# Shaping a nanobody against GemA

The target was the regulatory protein GemA from Acetobacteraceae, possibly a single domain of it: MMADNRKGRYAKLSIARKELCLDEDAFRDRLERETGKRSMRQMSIAELDKVLDGFKKDGFRPARRPAVSSRPEVRKVFALWKELAPALRSGGTRESLRAFVKRMVGVDDPNFLSGSQAGVVIEALKAWEKRIHE

The starting binder was a nanobody of 122 residues: DVQLVESGGGLVQAGGSLRLSCAASGFTEQTLYGYWGRQAPGKGREWVSGIVLKNGYIAYASSVKGRFTISRDNAKNTLYLQMNNLKPEDTALYYCARMKRSVRNGFFDYYWGQGTQVTVSS

Folding the sequences together gives this model.
């Protein structure tokens, strides 16, 4: 093999910390509770996996890469939302995009947009992007 | 305070026309998107048509394209829906909605009216 992927485990745990909204001390306290160690660098692979499993029990689910739509207009919606992310208090998450799309055109996910619905979403996001720079 | 008031609904025979109005108060130039939706009895809400107010981009649901026309009067802060060649399946409570960028929260604010009933008899 392939060496065990320590960097991949660090990345997953970093994502879990962010998604569970743990500050640094809360994260380290959690690590210590689970393993007796406050630093991921001190842990074996087995200990890293134990902590990750604990986060999964708490509802963290490593993000599956969202299916990228084959429809160019839907991809454009995702791209524009990502460009707006720094200015959005929601942080530009997929969940916040779903809520936005639901409020604009009444569909539950950007992948369900019709061509005409995607058009208005795209043009509204372009108009709102320009307004952010004012 | 923001308020949207729809008017112009009523009873009309199939093939007829109605013009709906949605007067808005409390909105400013931050309003970027307006639309009409409808809800028939026993069905979910259906988006009908929307307009991006800054650039005038307009889109329609396929069920109404060619029959309905959305428009606006910026001076009166009013959104319109001209409905021609009405069909019984167009029977619904029609409501307007506006979306603007929230100054206070860095989010988007969403507002809608109470709706106006459109009933199309065969």
């Amino acid at each position: 093999m392939m060496a065990d992927n320590r960097k991949g485990r660090y990345a997953k745990l970093s994502i879990a910390r962010k998604e569970l909204c743990l500050d640094e001390d809360a994260f380290r306290d959690r690590l210590e509770r689970e393993t007796g160690k406050r630093s991921m660098r001190q842990m074996s692979i087995a200990e890293l996996d134990k902590v990750l499993d604990g986060f999964k029990k708490d509802g963290f689910r490593p993000a599956r890469r969202p299916a990228v739509s084959s429809r160019p207009e839907v991809r454009k919606v995702f791209a524009l939302w990502k460009e707006l992310a720094p200015a959005l208090r929601s942080g530009g998450t997929r969940e916040s995009l779903r809520a936005f799309v639901k409020r604009m055109v009444g569909v539950d996910d950007p992948n369900f947009l019709s061509g005409s619905q995607a058009g208005v979403v795209i043009e509204a996001l372009k108009a709102w992007e320009k307004r952010i720079h004012e | 305070d923001v308020q949207l008031v729809e008017s112009g609904g009523g009873l009309v025979q199939a093939g007829g026309s109605l013009r709906l109005s949605c007067a808005a108060s409390g909105f400013t130039e931050q309003t970027l998107y307006g639309y009409w939706g409808r809800q028939a009895p026993g069905k979910g809400r259906e988006w009908v048509s929307g307009i991006v107010l800054k650039n005038g981009y307009i889109a329609y649901a396929s069920s109404v394209k060619g029959r309905f026309t959305i428009s606006r009067d910026n001076a009166k802060n009013t959104l319109y829906l001209q409905m021609n060649n009405l069909k019984p399946e167009d029977t619904a409570l029609y409501y307007c909605a506006r979306m603007k960028r929230s100054v206070r929260n860095g989010f988007f604010d969403y507002y809608w009216g109470q709706g106006t009933q459109v009933t199309v008899s065969s």

The site on GemA was mostly helical. It combined a hydrophobic surface, including F100, M104, V120, A124 and W128, with charged residues such as R89, R103, E123 and R131. The nanobody met it with all three binding loops, CDR1, CDR2 and CDR3, and with part of its framework. Residues are numbered sequentially along each chain, not by an antibody convention.

Every structure and every effect on binding described here was predicted by a model, not measured. Each step altered the current lead, the best design up to that point, and was compared with it.

## CDR1 and CDR2 around target V120

Step 1 was E29→R + G50→W. Binder E29 in CDR1 had only grazed target R131, and G50 in CDR2 had been in similarly faint contact with target V120. By the model, the variant was far less likely to bind, and it was dropped.

No reliable complex emerged, so the cause could only be inferred. Tryptophan may not have fitted where glycine had been, or the new arginine may have repelled target R131. Because the mutations came together, neither could be singled out.

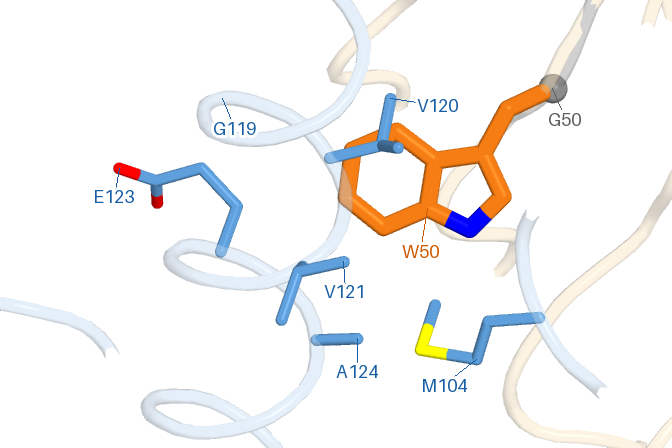
G50→W laid onto the earlier design's pose near target M104, V120 and A124, with the old residue in gray, the new side chain in orange and target residues in blue. The close-ups each come from a single predicted structure, whose polar contacts are dashed; the text counts only contacts that most of the models share.

Step 2 combined Y33→W + G106→A. In CDR1, Y33 had rested against target M104 and V120 while hydrogen bonding to the M104 backbone. In CDR3, G106 had just brushed target A87, L88 and R89. The model judged binding much less likely and could not place the nanobody with confidence.

Tryptophan is larger than tyrosine and lacks its hydroxyl, so it may have upset both the fit and the hydrogen bond. This step alone could not rule out an effect of the alanine.

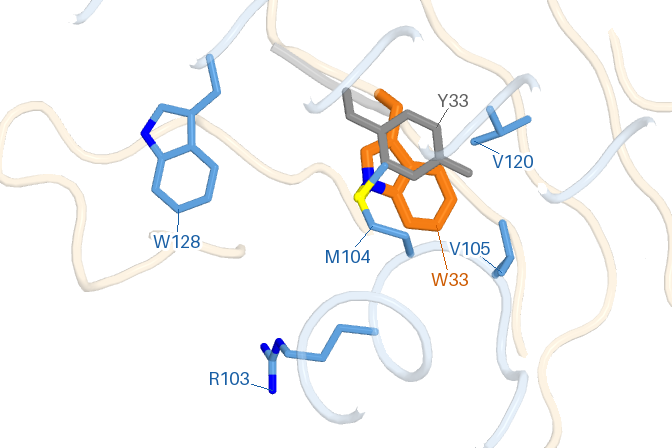
Y33→W with target M104, V105, V120 and W128.

## CDR2's helix contacts and CDR3 at target R89

Step 3 made Y57→F + G106→L. Binder Y57 in CDR2 had lain along target G119, V120 and E123, while G106 had made its light contact around target R89. The predicted likelihood of binding stayed about the same, and the starting design remained the current lead.

F57 covered the same target residues, suggesting that the tyrosine hydroxyl added little. L106 leaned on target R89, and elsewhere binder R101 settled against target R131. Since position 106 accepted leucine here, Y33→W became the likelier cause of the loss in step 2, although it was never tried alone.

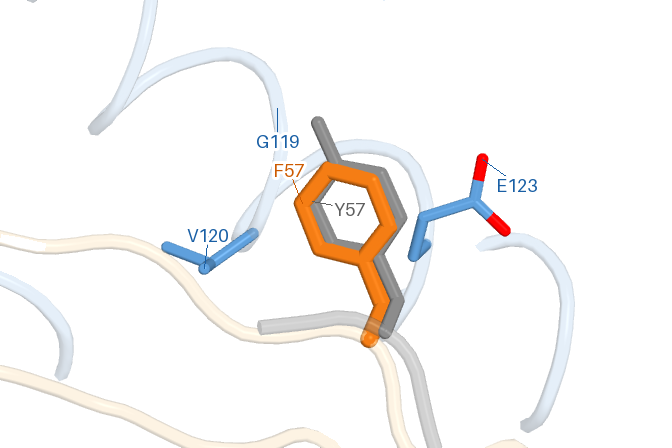
Y57→F beside target G119, V120 and E123.

In step 4, F107→Y added a hydroxyl to a CDR3 ring that had rested on target R89. The variant was about as likely to bind as the current lead, by the model, and was not kept. Y107 sat against the same arginine. Either ring can lie along an arginine side chain, which probably left the hydroxyl with little to contribute.

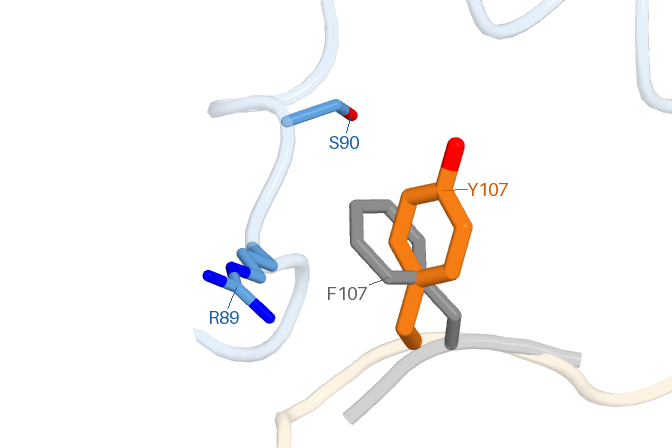
F107→Y beside target R89 and S90.

Step 5, Y57→R, replaced the CDR2 tyrosine that had lain over target G119, V120 and E123. The model rated this variant less likely to bind, and it was set aside.

There was no dependable pose to inspect. Arginine might have been expected to pair with target E123, but a nearby opposite charge does not guarantee a salt bridge. Its length or charge may have suited this spot poorly, though the contacts did not settle why.

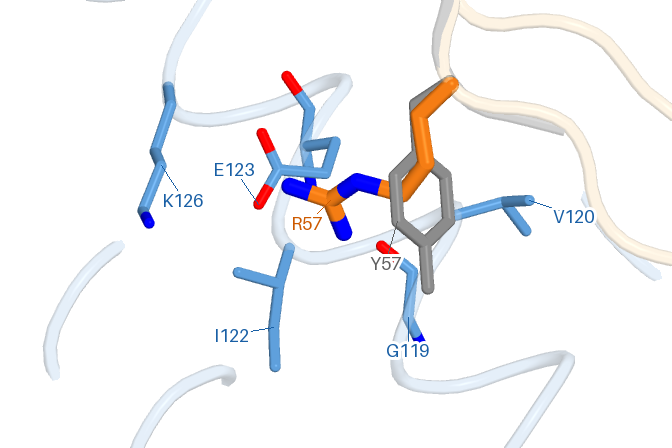
Y57→R laid onto the earlier design's pose, with target G119, V120, E123 and K126.

## The hydrophobic middle of the site

Step 6 changed two CDR3 residues with M99→Y + F108→I. Binder M99 had nestled against target F100, R103 and M104, and F108 had sat among the target aromatics W81, F100 and W128. Binding became far less likely in the model, which found no convincing arrangement for the complex.

A rigid tyrosine may have been unable to follow a surface that flexible methionine fitted. Isoleucine, meanwhile, offers less reach than phenylalanine and no flat face. Either mutation or both could have been responsible, and neither was kept.

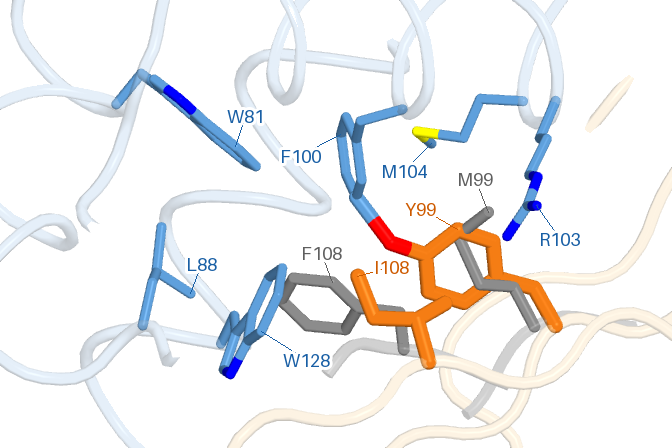
M99→Y + F108→I among target W81, F100, R103, M104 and W128.

Step 7 was V52→Y, at a CDR2 valine that had been tucked against target E123 and A124. This mutation alone made the nanobody much less likely to bind, according to the model, and left its placement uncertain. Valine is compact, and a plausible reading was that the target helix passed too close to leave room for a ring.

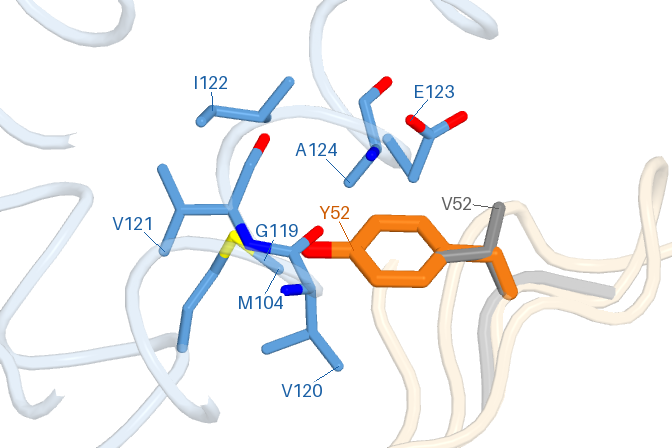
V52→Y laid onto the earlier design's pose, near target V120, E123 and A124.

Step 8 paired Y35→Q + V52→H. Binder Y35 in CDR1 had hydrogen bonded to the backbone of target R103, and V52 had sat against target E123 and A124. The predicted chance of binding fell sharply, so the starting design stayed the current lead.

Again there was no trustworthy structure. Histidine, like tyrosine, put a ring in place of the small valine, which fitted the idea of crowding at position 52. The shorter glutamine may also have lost the reach of Y35.

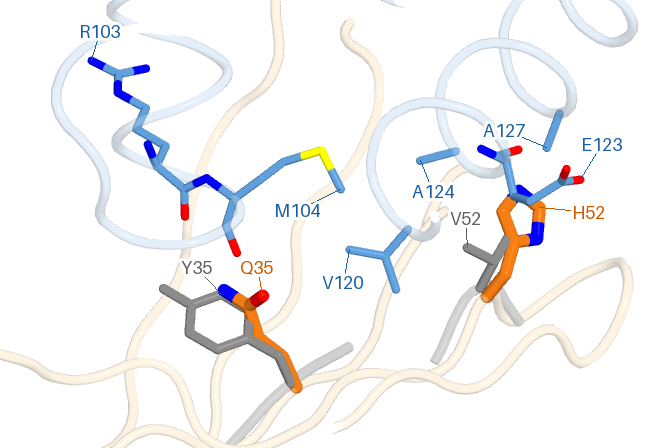
Y35→Q + V52→H laid onto the earlier design's pose, with target R103, M104, E123 and A124.

## CDR3 beside target R131 and R103

Step 9 made R101→I in CDR3, where the binder's arginine had sat close to another positive side chain, target R131. By the model, the variant was far more likely to bind, and it became the current lead.

I101 packed against target W128 and R131. CDR1 gained contacts too, with the backbone of binder T31 hydrogen bonding to target R131 and binder L32 reaching target A124. The mutation probably relieved a charge repulsion while giving the target's tryptophan a hydrophobic partner.

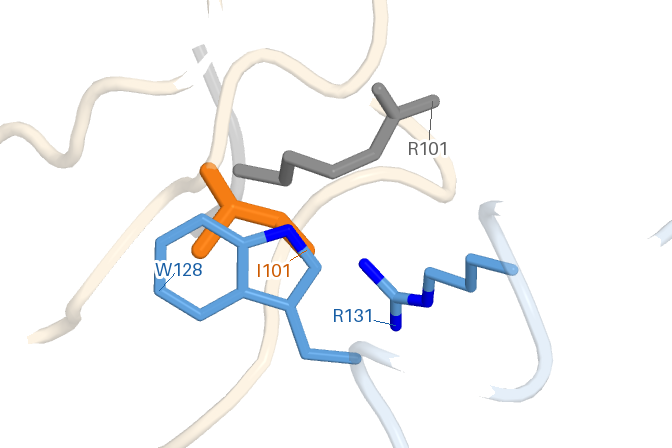
R101→I with target W128 and R131.

Step 10, built on that design, was Y110→F. The CDR3 tyrosine had rested against target R103. The model found binding more likely, and F110 was carried forward with I101.

The phenylalanine kept the contact with target R103 and added M104. Elsewhere, binder W47 gained a hydrogen bond to the target M104 backbone, and binder V52 and A59 reached target V120 and Q117, respectively. In exchange, binder L32, Y60 and M99 lost their respective contacts with target A124, S116 and R103. A less polar ring plausibly suited the methionine, though the wider rearrangement may also have mattered.

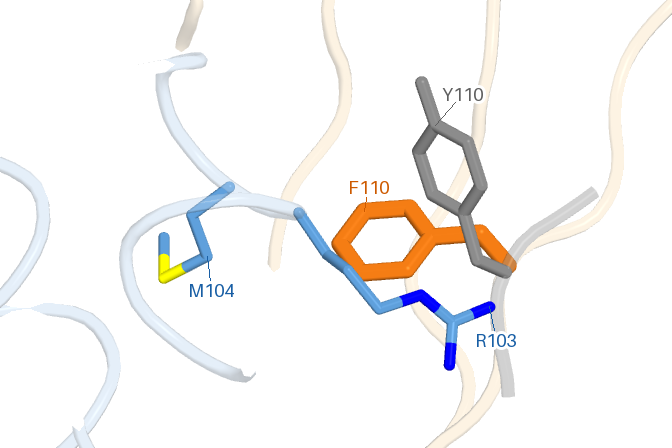
Y110→F with target R103 and M104.

## CDR2 and CDR3 at the charged edges

Step 11 tried Y57→Q, where the binder's tyrosine still lay along target G119, V120 and E123. The model saw essentially no change in the likelihood of binding, and the tyrosine stayed. Q57 touched the same target residues, so an aromatic ring did not appear essential. Both glutamine and phenylalanine are uncharged, which may have been what separated them from arginine.

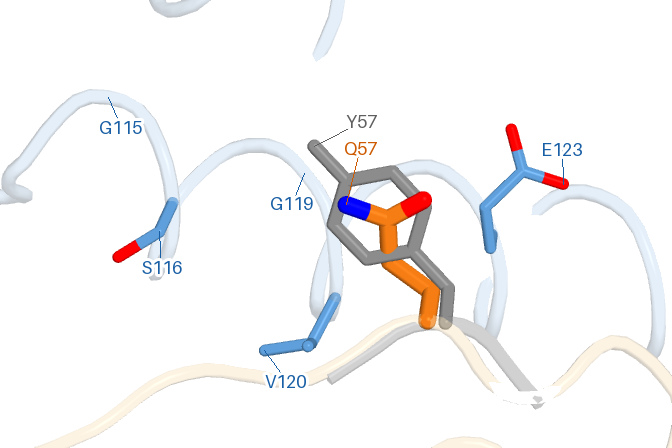
Y57→Q near target S116, G119, V120 and E123.

Step 12 was K54→D + N105→E. In the starting design, K54 in CDR2 had touched target A127 and paired with E134 while sitting near the like charge of R131, but in the current lead it had no consistent contact. N105 in CDR3, whose backbone had once hydrogen bonded to target R89, now only skimmed it. The variant was more likely to bind, by the model, and took over as the current lead.

D54 rested on target A127 and formed a salt bridge with R131, while E105 formed one with target R89. Binder Y60 regained its backbone hydrogen bond to target S116, and the contacts that W47, V52 and A59 had picked up in step 10 disappeared. Matching acidic side chains to the target's arginines was the likely benefit, but the share owed to each mutation was unknown.

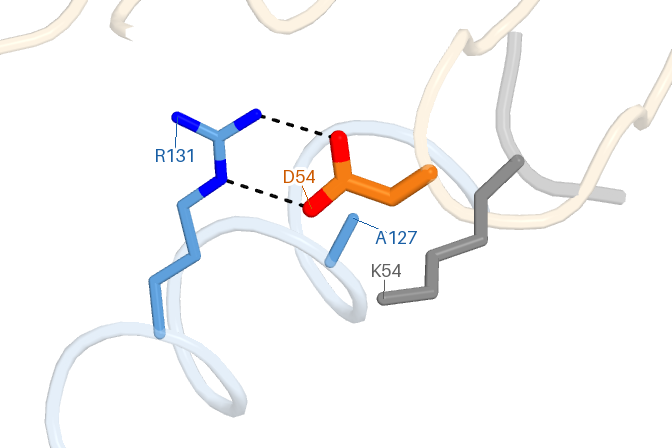
K54→D with target A127 and R131.

## Aromatic side chains across the loops

Step 13 applied F107→Y to this new background, in which binder F107 still leaned on target R89. Predicted binding was about as likely as before, and the phenylalanine was retained. Y107 made only glancing contact with target R89 and W128. That the packing could loosen at no clear cost suggested that this ring's exact placement mattered little.

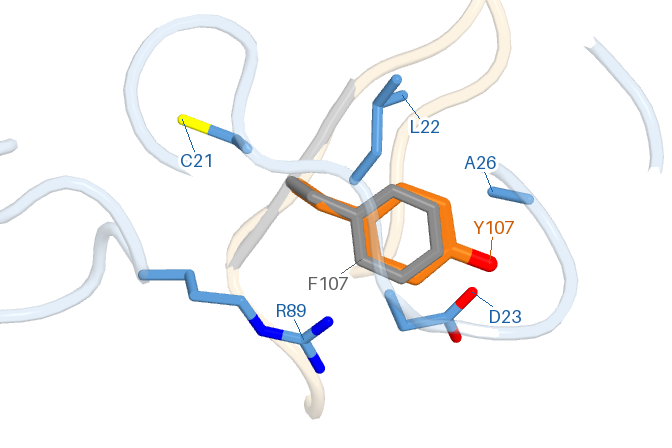
F107→Y with the old binder laid onto the new pose, showing target L22, D23, A26 and R89.

Step 14 removed two hydroxyls with Y35→F + Y57→F. By then binder Y35 was only lightly touching target R103 and M104, while Y57 still covered target G119, V120 and E123. The model rated the variant about equally likely to bind, leaving the current lead in place.

Each phenylalanine reproduced the contacts of the tyrosine it replaced. Neither hydroxyl seemed necessary in this background, which for position 57 agreed with step 3.

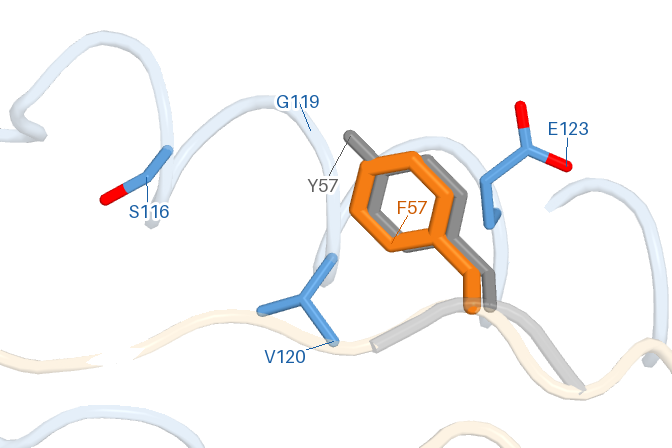
Y57→F with target S116, G119, V120 and E123.

Step 15 was F108→Y, at a CDR3 ring that now lay against target F100, R103 and W128. Binding was neither clearly more nor less likely in the model, and the mutation was not adopted.

Y108 preserved those contacts and added a hydrogen bond to the backbone of target F100. A hydroxyl gives up bonds to water when it enters an interface, so the new bond may only have repaid that cost.

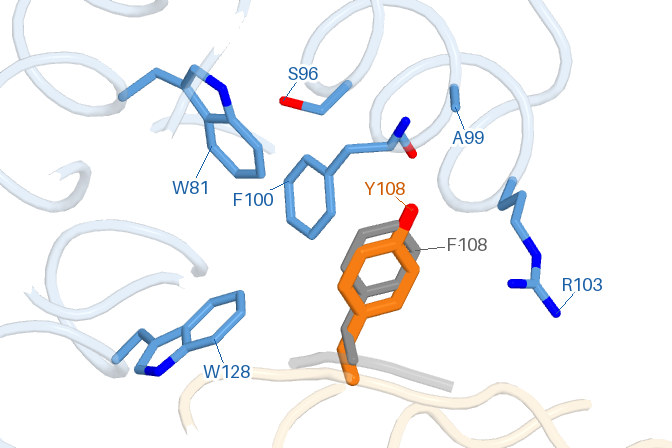
F108→Y among target W81, F100, R103 and W128.

## The whole interface

The best design overall came from step 12 and carried K54→D + R101→I + N105→E + Y110→F. By the model, it was far more likely to bind than the starting nanobody, and its interface was predicted with confidence.

Its sequence was: DVQLVESGGGLVQAGGSLRLSCAASGFTEQTLYGYWGRQAPGKGREWVSGIVLDNGYIAYASSVKGRFTISRDNAKNTLYLQMNNLKPEDTALYYCARMKISVREGFFDFYWGQGTQVTVSS

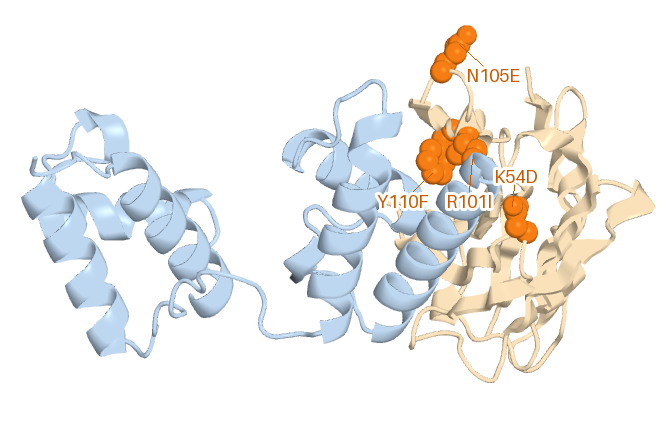
The whole final complex, with the target in pale blue, the binder in pale orange and the side chains that differ from the start as orange spheres.

The predictions favored a binder that covered GemA's hydrophobic surface with closely fitting side chains. Binder L32, I101 and F108 met target W128, binder M99 and F108 met target F100, and binder Y33 and F110 met target M104. The clearest preference was for hydrophobic isoleucine over arginine at position 101, followed by phenylalanine over tyrosine at 110.

Around that surface, the predictions favored acidic partners for the target's arginines. Binder D54, E105 and the unchanged D109 paired with target R131, R89 and R103, respectively. Other positions were more forgiving: binder 35, 57, 107 and 108 took either phenylalanine or tyrosine, and 57 also took glutamine.

The choices to avoid, by the model, were arginine at binder positions 57 and 101 and a bulky ring in place of the compact V52. Tryptophan at 33 or 50, tyrosine at 99 and isoleucine at 108 also looked risky, though each was tried only alongside another mutation.